Fitting a nanobody to the surface of PadR

A binder for this site on PadR, a PadR family transcriptional regulator from Armatimonadota, faces two kinds of chemistry at once. Aromatic rings and prolines offer nonpolar surface, while charged side chains nearby are costly to take out of water without a partner. Both are spread over helices, strands and a loop.

The target sequence is: MARELPRNDIPVFVLAVLESGPAHGYAIAREIDRRCDGGLVLRDGALYPALRALEDDGLIVGEWQPSTESGGPPRKTYRLTDEGKLEATRRATLWRSYAKNVERILGTLGGQDAEPAI

The starting nanobody is: EVQLLESGGGEVQPGGSLRLSCAASGFTVSSYFMSWYRQAPGKQREWVSTIDAGGKLFYAESVKGRFTISRDNAKNTLYLQMSSLRAEDTAVYYCAKLKDDYDEDQNEDNYYWGQGTLVTVKP

Predicted starting complex, target first:
């Protein structure tokens, strides 16, 4: 079942995508959808406020690139700053710790034995 | 409410000059990238020039060196100074603001458009 992606989680997902390399806003949105296999939905209008906030905080930078295809307007490509790389790692570590603790609390709750952790 | 009002079009001889204006309201021009597009009769709308929030300027190859985009932040107005005009520059010129501030988009539904101003360069 698809869930709307919580607004508070969007920034860490942007940082995670940009760790793999620079991307423009539409490509970031598509990569989030691909990694989640449609399980989390990014609402229209939710991504660009997160990009703006991350840029204002100095965690990402946008650079204009020429359009390579039709001679159309340039595209803004985002990349992590050095501070953004550190913050991406910090937030990922905290999330993984939280997720591990959630699994400990839930145990077998939910009506079925969990699959072995891999 | 976002509104864009173009003016300054008219008839001009080849080699002539015109200055187009786009008065904006409902937002601050200097906070967004702003673009000029044009549409010749029977053709698709095409990108002409963009100025980003930081003042960086971009031009289509067909107008580079002849057109200059600028803005006046006190008047909240975008300009296009056109020089060395040619017959192929004949078009309706549109001021455009992308609805989203962080990306460009080829889908015209993602822009606010002005009404356009006609530029005719005589043969």
């Amino acid at each position: 079942m698809a869930r709307e992606l919580p607004r508070n989680d969007i920034p860490v997902f942007v940082l995670a995508v940009l760790e793999s390399g620079p991307a423009h806003g539409y490509a970031i949105a598509r990569e989030i959808d691909r990694r989640c296999d449609g399980g989390l939905v990014l609402r229209d209008g939710a991504l660009y406020p997160a990009l703006r906030a991350l840029e204002d905080d100095g965690l990402i930078v946008g650079e204009w690139q020429p359009s390579t295809e039709s001679g159309g307007p340039p595209r803004k490509t985002y990349r992590l700053t050095d501070e953004g790389k550190l913050e991406a790692t910090r937030r990922a570590t905290l999330w993984r710790s939280y997720a591990k603790n959630v699994e400990r609390i839930l145990g077998t709750l939910g009506g079925q034995d969990a699959e072995p952790a891999i | 409410e976002v509104q864009l009002l173009e003016s300054g079009g008219g008839e001009v001889q080849p080699g002539g000059s015109l200055r187009l204006s786009c008065a904006a309201s409902g937002f601050t021009v200097s906070s967004y990238f702003m673009s000029w597009y044009r549409q010749a009769p029977g053709k698709q709308r095409e990108w002409v020039s963009t100025i980003d929030a930081g003042g960086k300027l971009f031009y289509a190859e067909s107008v580079k060196g002849r057109f200059t985009i600028s803005r006046d932040n006190a008047k909240n107005t975008l300009y296009l100074q056109m020089s060395s005009l040619r017959a192929e520059d004949t078009a309706v010129y549109y001021c455009a603001k992308l609805k989203d501030d962080y990306d460009e988009d080829q889908n015209e539904d993602n822009y606010y458009w002005g009404q356009g101003t006609l530029v005719t360069v005589k043969p």

Nothing here is measured in a laboratory: every structure and outcome is a computed prediction. Numbering runs sequentially along each chain, without an antibody scheme. Each round is compared with the parent sequence, meaning the best design so far, and residues belong to the binder unless assigned to the target.

In round 1, E104D is predicted to preserve affinity for the target. In CDR3, E104 lies against target P73, P74 and R75 and forms a salt bridge with the arginine. The shorter aspartate meets target Y48 instead, in a shifted pose. D103 loses a hydrogen bond to the backbone of target G25, while Q106 reaches target R75, perhaps in compensation. The mutation is not kept.

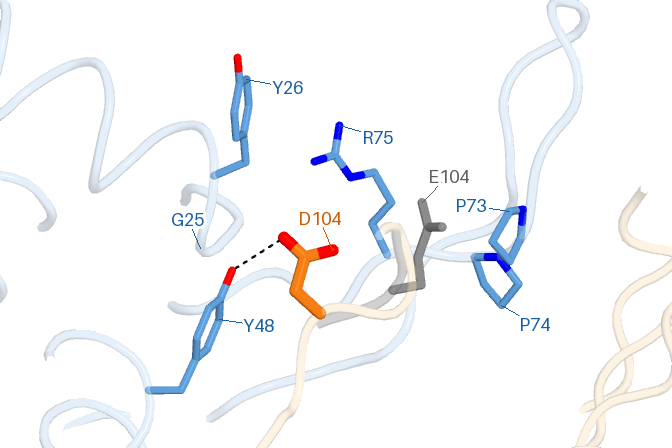
E104D near target Y48, P73, P74 and R75, with the old side chain gray, the new one orange and target residues blue. Throughout, dashed lines are the polar contacts of just the one model drawn; some don't hold up in repeat predictions, and the text doesn't count them.

According to the prediction in round 2, the D101W variant binds no differently from the parent sequence. This CDR3 position gives up a salt bridge with target R52, and the binder moves, setting the tryptophan against target Y26, A29, L42 and D44. New packing seems only to offset the lost charge pair, so the parent sequence stands.

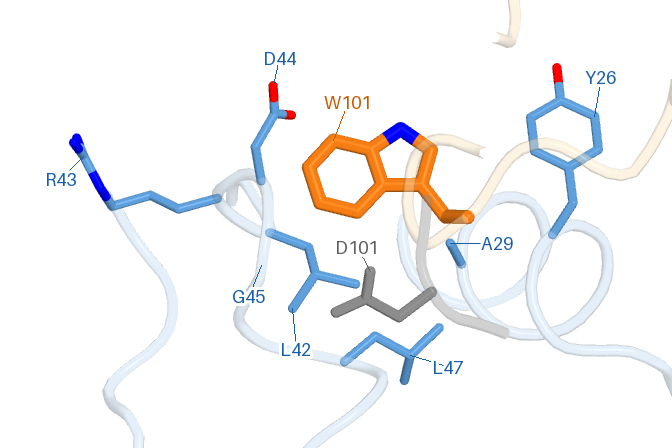
D101W near target Y26, A29, L42 and D44, with the old binder overlaid on the new pose.

The D105T variant of round 3 is expected to gain affinity. The CDR3 aspartate has no stable partner, whereas threonine touches target W64 and P73 and hydrogen bonds to the backbone of target P74. Its methyl and hydroxyl groups probably suit this nonpolar patch and exposed backbone better than a charge does. D105T is carried forward.

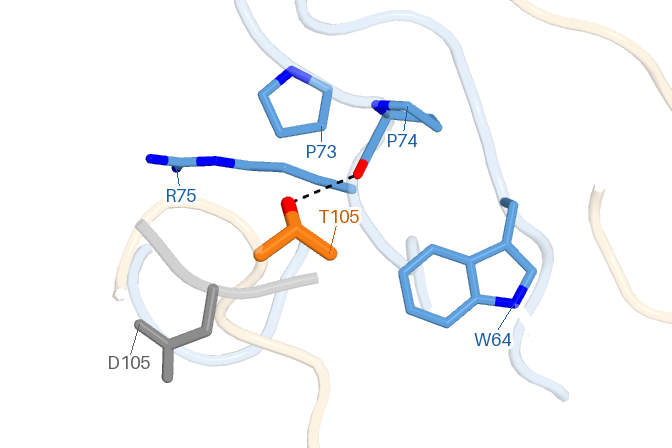
D105T near target W64, P73 and P74, with the old binder overlaid on the new pose.

If the binder undergoes F33Y+L98G, as in round 4, its complex is predicted to form less readily. F33 in CDR1 rests on target W64 and P74, and L98 in CDR3 also meets that tryptophan. Neither replacement holds a contact, the pose changes, and T105 loses its backbone hydrogen bond. Thinner packing around target W64 is a likely cause, though the two effects cannot be separated. Both mutations are dropped.

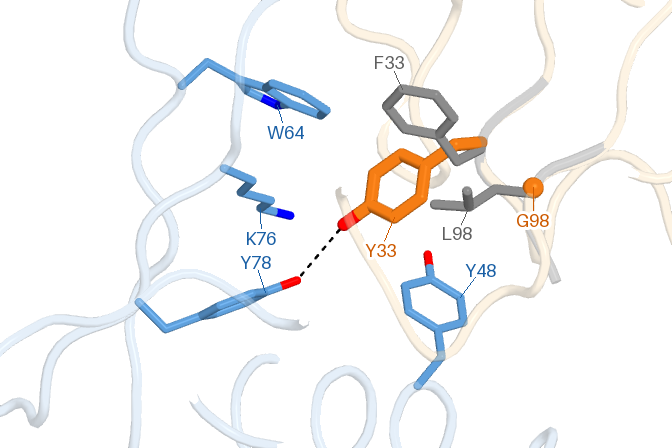
F33Y+L98G near target Y48, W64, K76 and Y78, with the old binder overlaid on the new pose.

Round 5 models F58V, which appears to leave binding unaffected. In CDR2, valine retains the phenylalanine's contacts with target W64 and P74 but misses target P66. The binder resettles, and a new salt bridge between D52 and target K76 may help cover the loss. F58 stays.

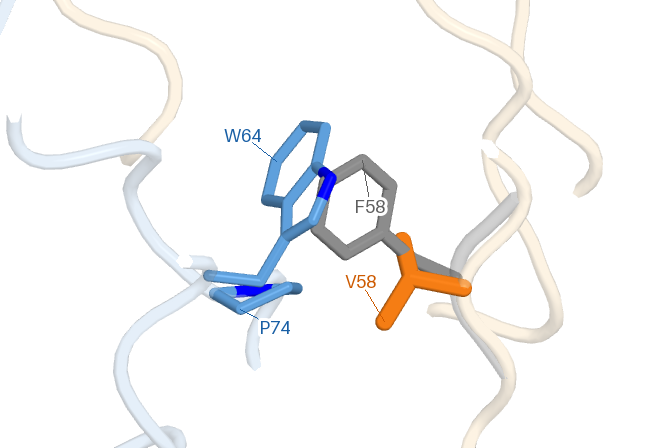
F58V near target W64 and P74, with the old binder overlaid on the new pose.

In round 6, Y111A is predicted to reduce affinity. Y111 in CDR3 only grazes target P73, yet with alanine the pose shifts, F33 and T50 leave target P74, and T105 leaves target W64. The ring may therefore brace the binding surface more than it binds directly. Y111 is retained.

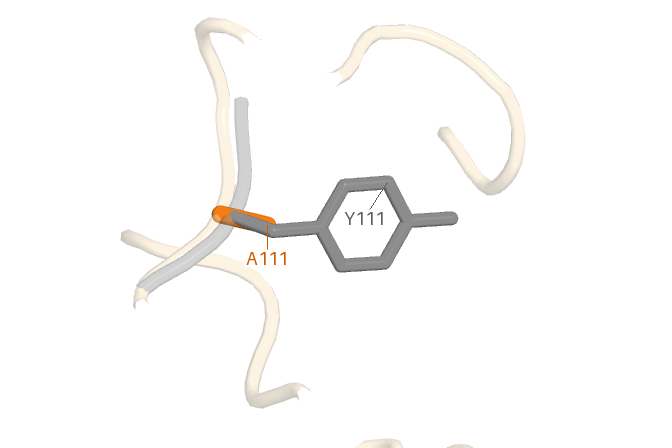
Y111A, with the old binder overlaid on the new pose and no target residue near enough to draw.

According to the prediction in round 7, the F58M+Y111E variant binds far worse than the parent sequence. It removes one ring from target W64, P66 and P74 and another from the edge of target P73. The variant cannot be placed reliably on the target, so no new contacts explain the loss or divide it between the mutations. Neither is kept.

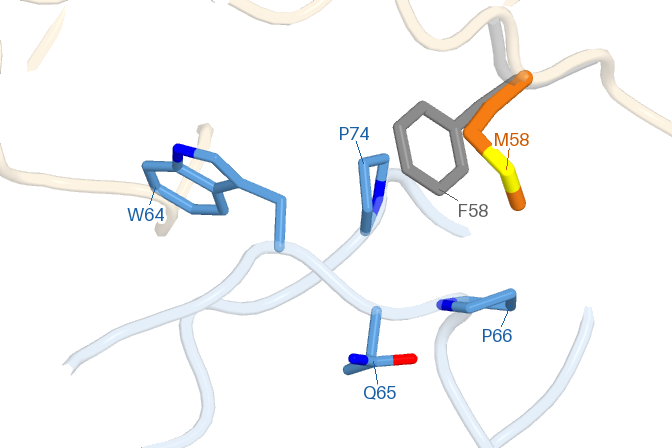
F58M near target W64, Q65, P66 and P74, with the variant overlaid on the earlier design's pose.

The D52T+D101Q variant of round 8 is expected to gain affinity. Position 52 in CDR2 touches target W64 before and after, while position 101 trades its salt bridge with target R52 for a hydrogen bond to target K76. D100 now pairs with target R52, Y102 leans on the same arginine, and K56 pairs with target E63. Removing two carboxylates may let neighboring charges find better partners, but neither mutation can be credited alone. Both are carried forward.

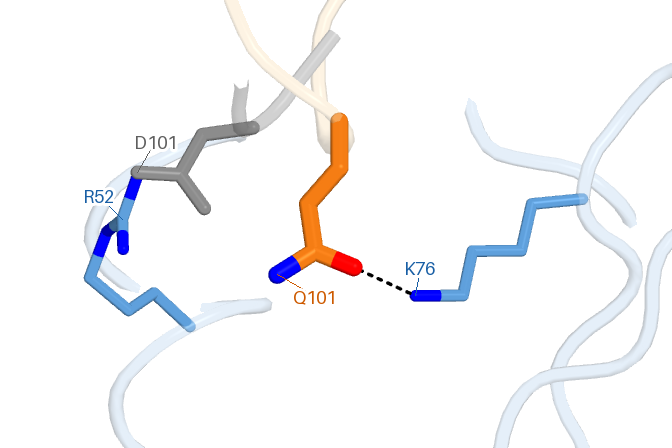
D101Q with target R52 and K76.

If the binder undergoes F58I, as in round 9, the modeled complex forms less readily. Isoleucine keeps target P66 and P74 but loses target W64 and Q65, and hydrogen bonds from Q101 and Q106 disappear. The valine tolerated in an earlier parent sequence still reaches target W64, so that contact, or the background, may matter more than size. F58 remains.

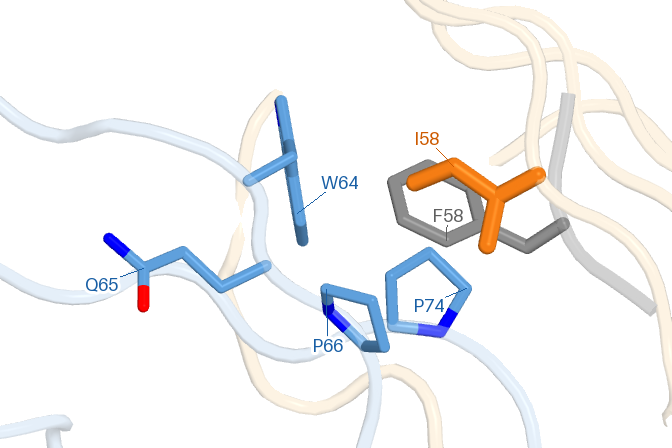
F58I with target W64, Q65, P66 and P74.

Round 10 models T105Q+N110W, both in CDR3, and the pair appears to impair binding severely. Glutamine merely brushes target P73, giving up threonine's hold on target W64 and the P74 backbone. Position 110 moves from the fringe of target Y48 onto target Y26, and in the altered pose K56 loses its salt bridge. Either mutation could be responsible, and both are discarded.

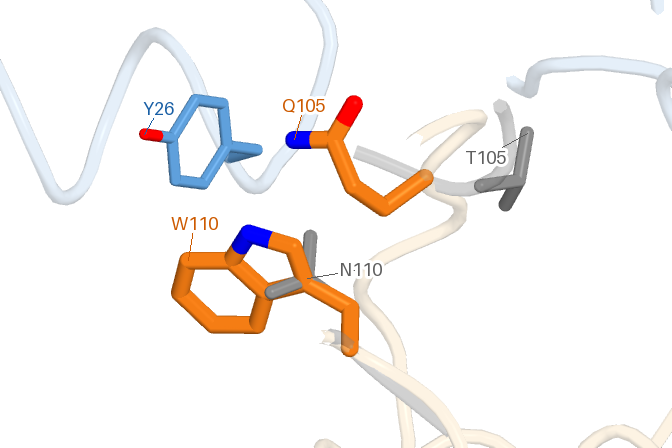
T105Q+N110W with target Y26, the old binder overlaid on the new pose.

In round 11, T50I is predicted to reduce affinity sharply. Either side chain at this CDR2 position touches target P74, but with isoleucine K56 loses its bonds to target E63 and the W64 backbone, and F58 leaves target Q65. Added bulk or the missing hydroxyl may disturb a close fit. T50 stays.

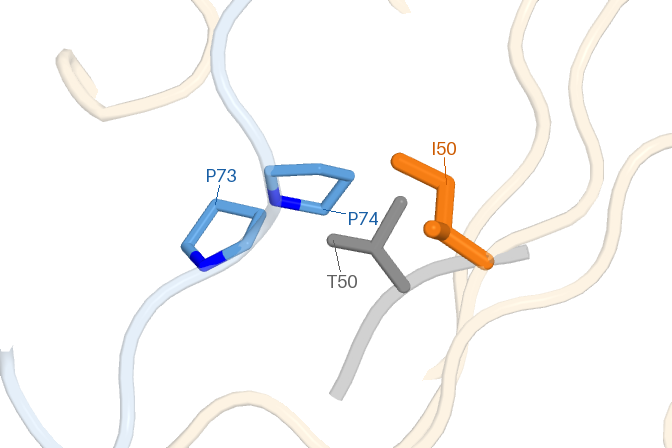
T50I with target P73 and P74.

According to the prediction in round 12, the F33A variant binds about as well as the parent sequence. Alanine still reaches target W64, though not target P74, and Q101 and Q106 lose hydrogen bonds. The ring thus seems dispensable here. The same bonds vanish with F58I, so they are unlikely to explain that result alone. F33A is not adopted.

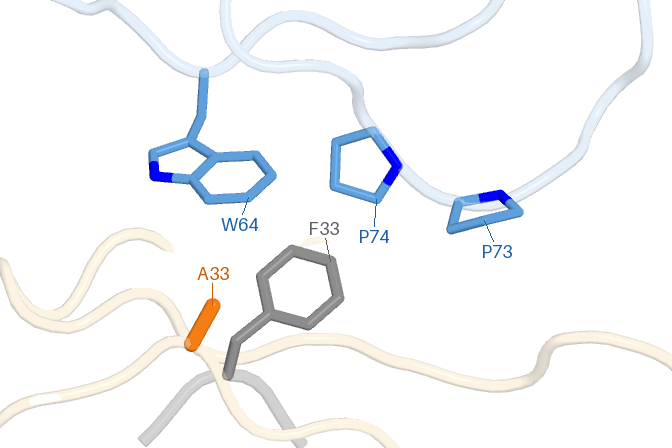
F33A with target W64, P73 and P74.

The D103Y variant of round 13 is expected to gain affinity. Both residues at this CDR3 position lie against target Y48, so no new partner explains the gain. A tyrosine plausibly offers that ring a broader surface and sheds water more cheaply than aspartate. D103Y joins the parent sequence.

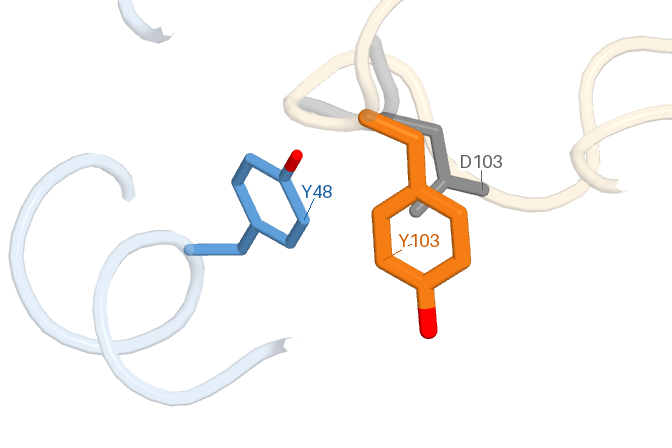
D103Y with target Y48.

If the binder undergoes Q101D+Q106R, as in round 14, its complex is predicted to form as readily as before. Position 101 exchanges its hydrogen bond to target K76 for contact with target W64. In CDR3, R106 keeps the bond to target S67, loses that to the backbone of target P73 and pairs with target E69. It also brings positive charge close to target R75, so gains and costs may cancel. Neither mutation is kept.

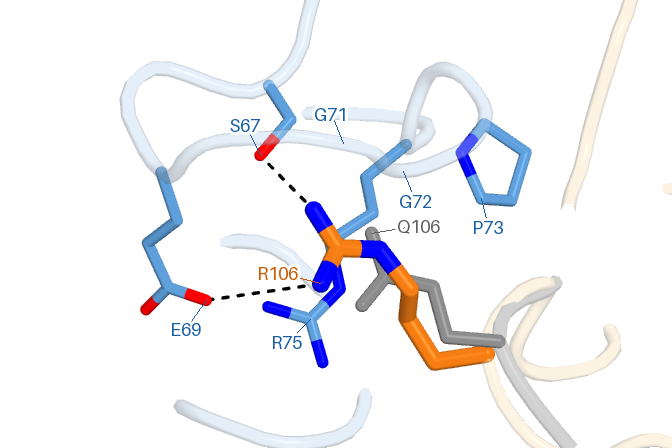
Q106R with target S67, E69, P73 and R75.

Round 15 models E104D in the current parent sequence, and it appears to leave binding unaffected. Aspartate no longer packs against target R75, but it keeps the salt bridge, and its backbone hydrogen bonds to target Y48. Either acid seems to serve, and E104 stays.

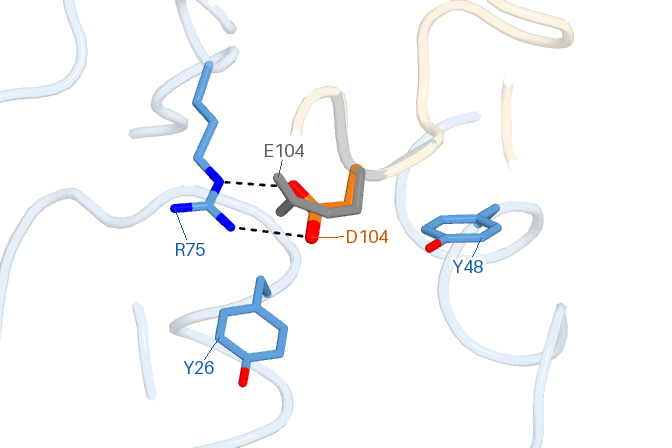
E104D with target Y26, Y48 and R75.

In round 16, Q101M is predicted to preserve affinity. Methionine loses the hydrogen bond to target K76 and only skims target E55, W64 and K76, which suggests that the bond contributes little. The parent sequence is unchanged.

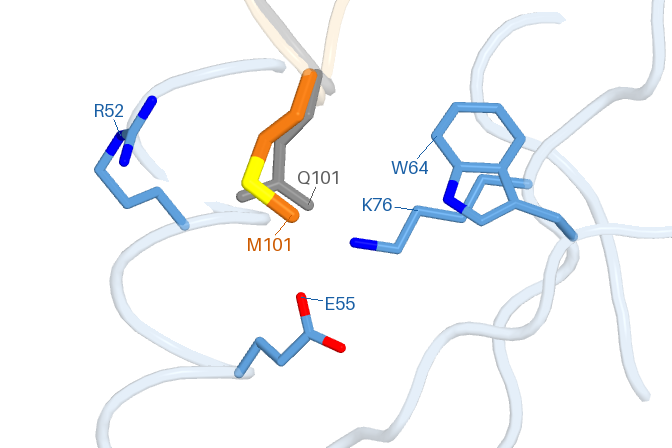
Q101M with target R52, E55, W64 and K76.

According to the prediction in round 17, the T50I variant, now carrying Y103, binds far worse than the parent sequence. Position 50 still touches target P74, so the contacts do not explain the loss. Its recurrence suggests a need for threonine's size or hydroxyl, and T50 is retained.

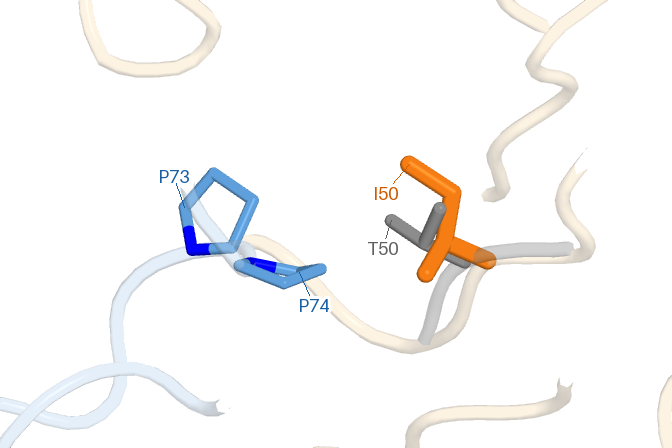
T50I beside target P73 and P74.

The best design overall is that of round 13, D52T+D101Q+D103Y+D105T, which is predicted to bind far better than the start.

Its sequence is: EVQLLESGGGEVQPGGSLRLSCAASGFTVSSYFMSWYRQAPGKQREWVSTITAGGKLFYAESVKGRFTISRDNAKNTLYLQMSSLRAEDTAVYYCAKLKDQYYETQNEDNYYWGQGTLVTVKP

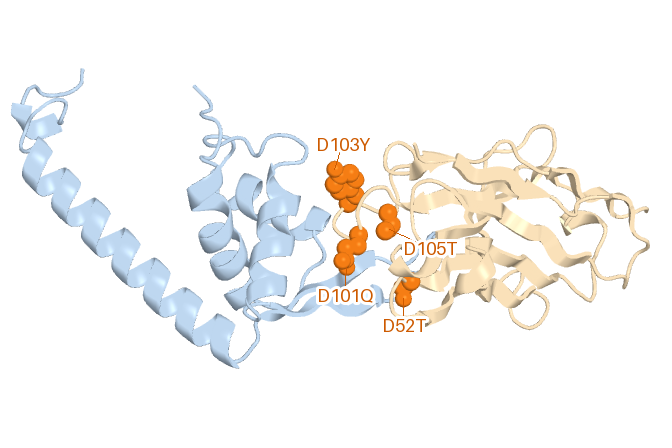
The whole final complex, with the target pale blue, the binder pale orange and side chains that differ from the start as orange spheres.

The predictions favor a binder that covers target W64, P73 and P74 with uncharged side chains: framework W47, F58, and compact threonines at 50, 52 and 105, the last also bonding to the target backbone. On the helical side, they favor tyrosine at 103 against target Y48, alongside Y102. Around these patches, the best model pairs K56, D100 and E104 with target E63, R52 and R75, respectively, while Q106 hydrogen bonds to the target loop.

Position 101 accepts varied side chains, 104 takes either acid, and 33 tolerates alanine. The predictions disfavor isoleucine at 58, alanine at 111 and especially isoleucine at 50. They also disfavor F33Y+L98G and, more strongly, F58M+Y111E and T105Q+N110W, each judged only as a pair.